Scientist: An isoleucine in a target loop sits where both binder helices meet the site. The target is the putative pre-16S rRNA nuclease of Aster yellows witches'-broom phytoplasma, and the minibinder has 90 residues.

Target: MLNCQNNASLGLDLGEKTLGIALSQTGIIAQNLKTIFFDTHKYDQLIAPLQKIISQYQIKKIILGYPKHMNNDIGIKAKISNYFKKTLENKFGQVKVILWDERLSTVQAIQILKTNNKKKGKILQMKDEIAASIILQNYLDYIKLHPNKEN

Starting binder: SEEEKKAKVKKLNEIIDGLKKLHKAVNAVYAYLLKTIDKIDEANEGASDKVDDAIADMYYSAGNFQQALVKGIQKAIYDTQKMIAAVRAQ

The predicted pose of the binder on its target:
Amino acid sequence: MLNCQNNASLGLDLGEKTLGIALSQTGIIAQNLKTIFFDTHKYDQLIAPLQKIISQYQIKKIILGYPKHMNNDIGIKAKISNYFKKTLENKFGQVKVILWDERLSTVQAIQILKTNNKKKGKILQMKDEIAASIILQNYLDYIKLHPNKEN
Amino acid sequence: SEEEKKAKVKKLNEIIDGLKKLHKAVNAVYAYLLKTIDKIDEANEGASDKVDDAIADMYYSAGNFQQALVKGIQKAIYDTQKMIAAVRAQ
């Protein structure tokens, strides 16, 4: 069917109540896409909206933030990320899901600014999307420098 | 000719490299704007609803600026990649 490979990928920043989503259609840069809100611990609520995005952009790869402690010990957030990875792989069988170490991305990336304005939910949305875009961009930059090390 | 194809692809890749630099510059400006607005927000500490609304508008505008420019850069890179593929298919 197609002679060219689609470079489309998503970056995901999974929080307790929000999923920040970034997109790269080019494999070169990441852009903010959207934030999905969900009930705490109800990760299945994310499957239908993700299916729509995956279909719309023909996503082949998902880069999921993976928080580790400084000593590489597995924490509760890392266990949730591993569970979510398996859930995504089960539901989207042709999409490769790669865990990406957020600690290295956060140290090397522009810090996400805090906001204290509780009435401005859209600002919180943008911060989650920016976090996702930093995760995705760090992955894209890393793969460009190390083309044989796709996790 | 193959030499002409290589020269065209080289120029197109230079355009992509420039767009990557622009992307980094846009994000650097955005980070500076957010940090500065955060300092203004901290100094205000909710002293006035009108000032709170103005601060929210500044965050919104900075975000829209970044999103619009990055979306345009992505489209420009995408279109340039299509041109490279077309040159190589000739």

Colleague: That is target I29, surrounded by binder H23 from the first helix and I73, Q74 and I77 from the second. Every structure and binding outcome here is a computational prediction, and none comes from an assay. Each design is compared with the template, the best binder so far.

Scientist: Which way does D38->K, in the first helix, shift affinity?

Colleague: Neither way; affinity is likely unchanged. D38 grazes target L113, whereas lysine hydrogen-bonds to the backbone of target Q111. The binder shifts and forms other contacts without a net gain, so the template stays.

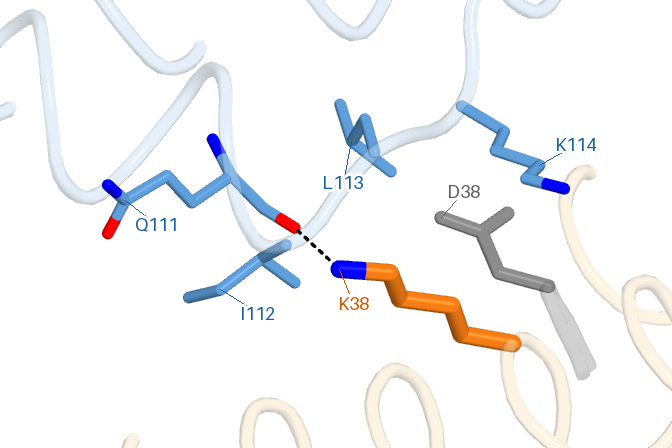
D38->K, with the old side chain gray, the new one orange, and target Q111, I112, L113 and K114 blue. The close-ups each come from a single predicted structure, whose polar contacts are dashed; the text goes by what most predictions agree on, which may be fewer bonds.

Scientist: What happens with A56->V, Q67->H and Q81->N in the second helix?

Colleague: Binding probably deteriorates sharply. In the template, A56 has no steady partner, Q67 hydrogen-bonds to target E129, and Q81 to the backbone of target T26. The variant cannot be placed reliably on the target, so its contacts offer no explanation.

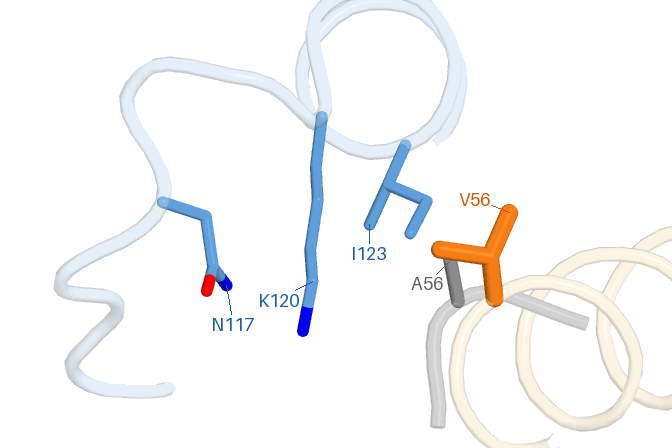
A56->V with target N117, K120 and I123.

Scientist: Imagine D53->Y, Y59->H and I77->Y along the same helix. How does affinity compare?

Colleague: It is predicted to be far lower, again without a dependable pose. D53 has no lasting contact beforehand, but Y59 rests against target I123, and I77 against target T26, I28 and I29. Disturbing either hydrophobic contact could be costly, though no mutation is isolated.

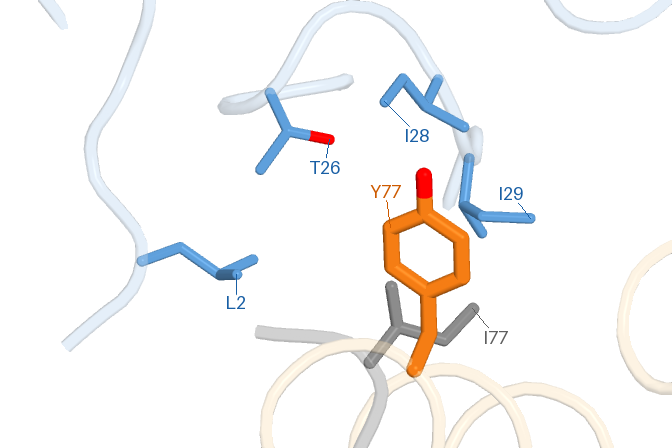
I77->Y with target L2, T26, I28 and I29.

Scientist: Is weaker binding predicted for D38->Q with Q74->E?

Colleague: Yes, weaker binding is predicted. Q38 gains contact with target L113 and K114, and E74 still hydrogen-bonds to target T26 and Q31. However, the binder moves, Q67 loses its bond, and Q81 no longer nestles against target T26. Burying a charge against the loop may cost more than its hydrogen bonds repay.

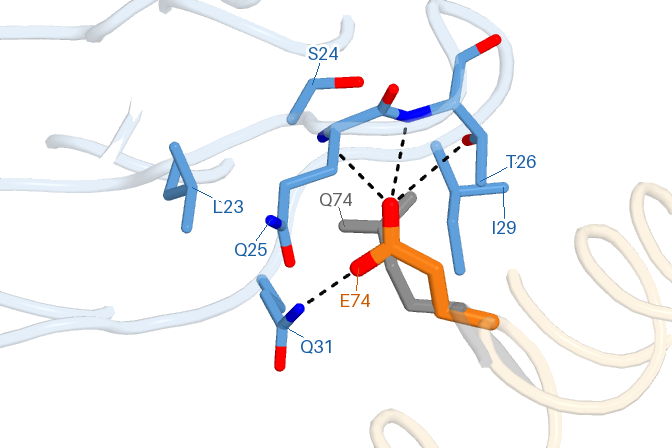
Q74->E with target Q25, T26, I29 and Q31.

Scientist: Where do D38->V, D41->K and Y60->D take affinity?

Colleague: It likely stays level. V38 and K41 turn glancing first-helix contacts into packing around target I112. On the second helix, D60 replaces tyrosine's packing against target K122 with salt bridges to target K122 and K127. The shifted pose separates binder Y59 from target I123 and binder I73 from target I29, perhaps cancelling those gains.

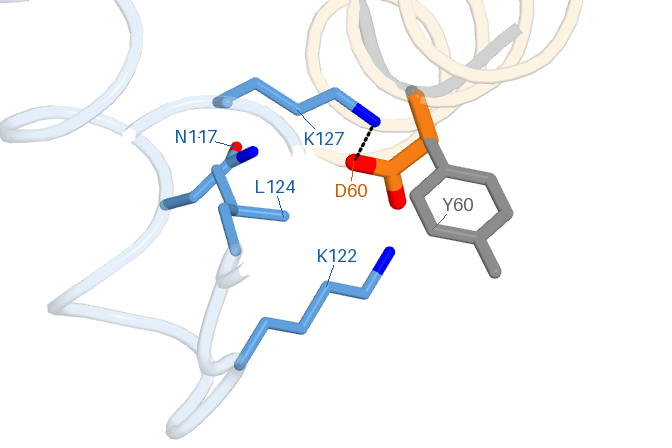
Y60->D with target N117, K122, L124 and K127, the old binder overlaid on the new pose.

Scientist: How does binding respond to D38->Q, Y60->I and Q74->E?

Colleague: It probably deteriorates greatly. Q38 hydrogen-bonds to target Q111, and I60 reaches beyond target K122 to K119, I123 and M126. E74 keeps bonds to the loop, but the pose shifts and Q67 again loses its partner. The glutamate is a suspect, although these contacts don't explain so large a drop.

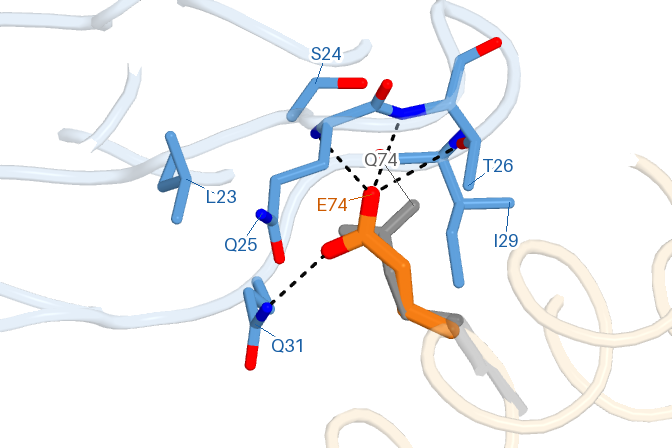
Q74->E with target L23, S24, Q25, T26, I29 and Q31.

Scientist: Suppose only D41->Q, N64->D and Q67->D differ from the template. How does that compare?

Colleague: Higher affinity is predicted, and this becomes the template. Position 41 loses its faint touch on target N116, position 64 still has no steady partner, and D67 trades the bond to target E129 for a brush with target N32. The benefit may be indirect, since binder H23 now meets target Q137 and binder Y78 meets target T26.

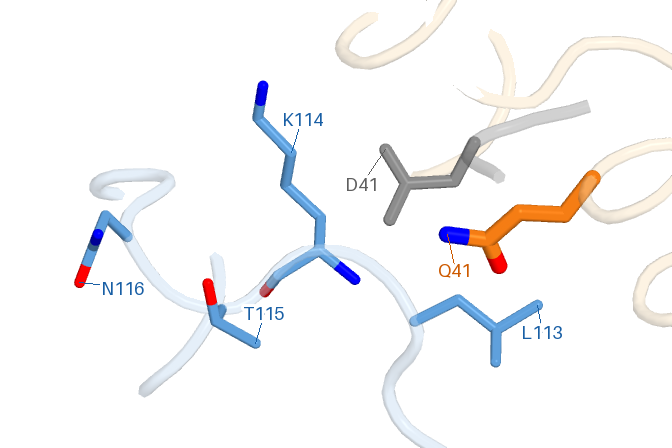
D41->Q with target L113, K114, T115 and N116.

Scientist: Should I expect D38->Q with Y60->I to bind less well?

Colleague: No, better binding is expected, and both carry forward. Position 38 goes from grazing target Q111 to bonding with the backbone of target A109. I60 keeps tyrosine's contacts with target K122 and I123 and adds K119, which also pairs with binder D53. Lysine's long hydrocarbon stem may suit an aliphatic neighbor. This pair fares badly alongside Q74->E, which casts more suspicion on the glutamate, though the templates differ.

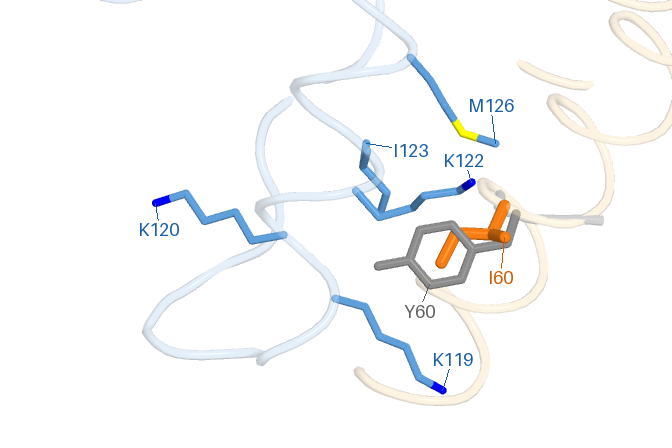
Y60->I with target K119, K122, I123 and M126.

Scientist: In which direction do Y59->L and I60->M move affinity?

Colleague: Likely slightly downward. Methionine keeps isoleucine's partners, while the smaller L59 holds target L113 and I123 but misses I110. The Q38 backbone bond and D53 salt bridge also disappear. Either mutation could be responsible.

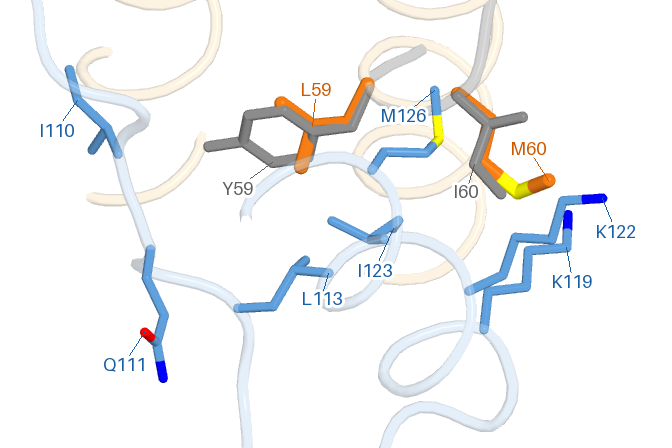
Y59->L and I60->M with target I110, L113, K119, K122 and I123.

Scientist: What happens when the first helix carries Y30->F?

Colleague: Binding probably stays level. Both rings lie against target I130, suggesting that the hydroxyl adds little. The template keeps tyrosine.

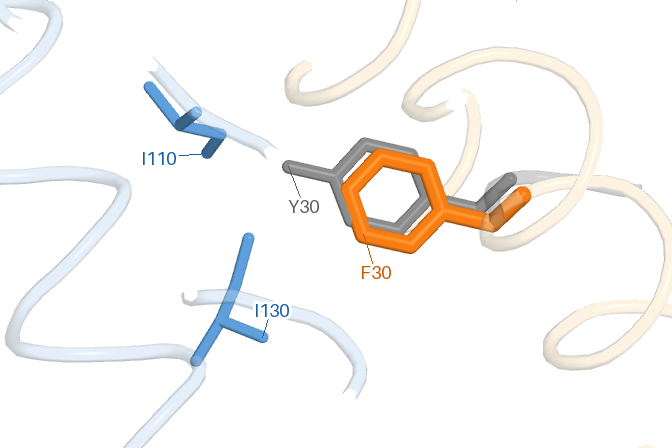
Y30->F with target I110 and I130.

Scientist: Picture Q74->Y alone. How would its affinity compare?

Colleague: It is modelled as comparable, so Q74 stays. Glutamine hydrogen-bonds to target T26 and Q31 and the backbone of L23 and I29. Tyrosine bonds to target Q25 instead and covers S24, T26, I29 and Q31. This spot apparently accepts quite different neutral side chains that combine packing with hydrogen bonding.

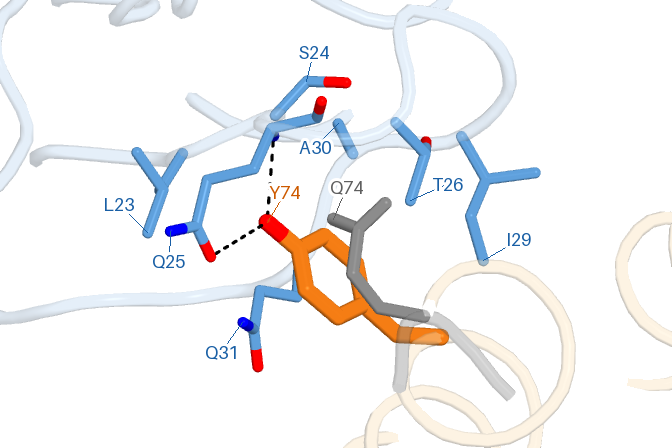
Q74->Y with target S24, Q25, T26, I29 and Q31.

Scientist: Would you anticipate a loss from K20->Q, D57->E and Y59->N?

Colleague: No, comparable binding is expected. Q20, in the first helix, replaces a like-charge encounter with target K144 by a hydrogen bond. E57 preserves the salt bridge to target K119, while N59 loses target I110. Gains and losses may offset each other, and the template stands.

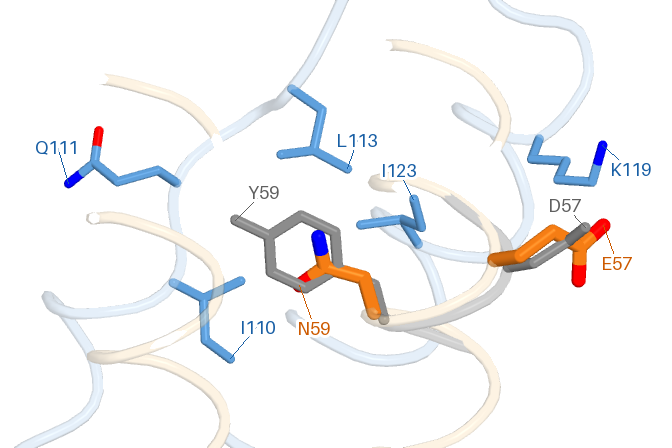
Y59->N and D57->E with target I110, L113, K119 and I123.

Scientist: Which way does K20->V shift affinity?

Colleague: Likely slightly upward, making this the template. Lysine leans on target I28 but puts its positive charge near target K144. Valine only skims I28, so relief from repulsion is a more plausible reason than better packing there.

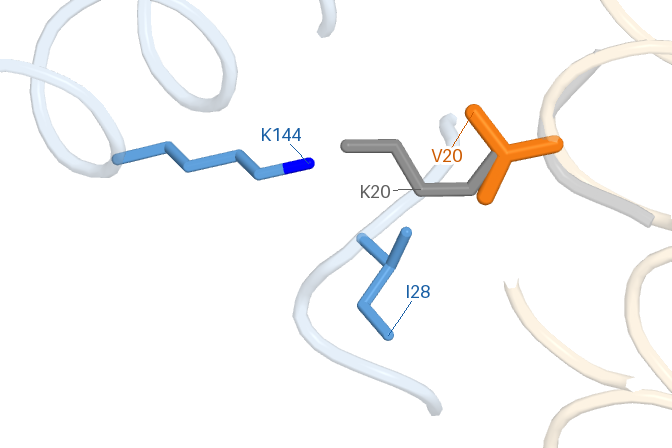
K20->V with target I28 and K144.

Scientist: What becomes of binding with V29->T, D67->N and A86->K?

Colleague: It probably holds steady, and none is kept. Binder position 29 has no steady contact either way, N67 loses aspartate's hydrogen bond to target N32, and K86 scarcely reaches target L2. New Q38 contacts with target Q111 and L113 may compensate.

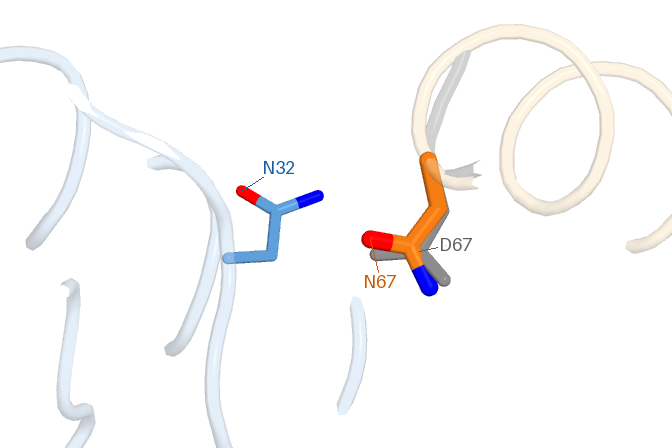
D67->N with target N32.

Scientist: Which design is best overall?

Colleague: The one carrying K20->V, D38->Q, D41->Q, Y60->I, N64->D and Q67->D. It is predicted to bind far better than the start, with a confidently modelled interface.

Its sequence: SEEEKKAKVKKLNEIIDGLVKLHKAVNAVYAYLLKTIQKIQEANEGASDKVDDAIADMYISAGDFQDALVKGIQKAIYDTQKMIAAVRAQ

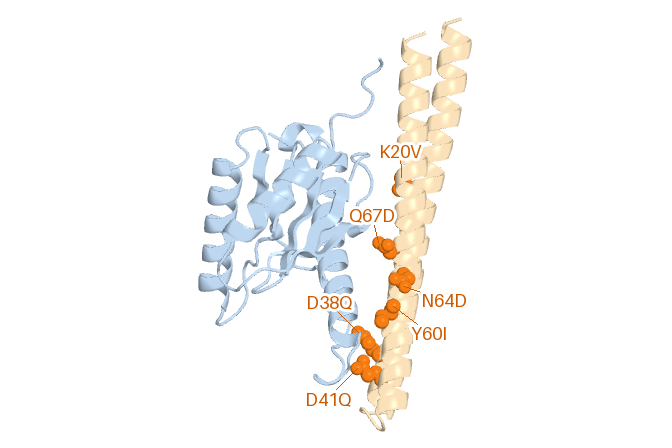
The final complex, with the target pale blue, the binder pale orange, and side chains that differ from the start as orange spheres.

Scientist: So what does this target want from a binder?

Colleague: The predictions favor enclosing the target's T26 to I29 loop with binder H23, I73, I77 and Y78, supported by hydrogen bonds from Q74 and Q81. Position 74 takes glutamine or tyrosine, whereas both designs with glutamate fall behind.

Along the target's other patch, they favor an aromatic ring at binder position 30, tyrosine at 59, and isoleucine at 60 together with glutamine at 38. Acidic binder D53 and D57 complement target K119. Binder Q41, D64 and D67 are supported only as a group.

They argue against a positive charge at binder position 20, near target K144. They also suggest caution with combined changes involving binder I77 or Q81, and with adding salt bridges at the expense of existing hydrophobic contacts.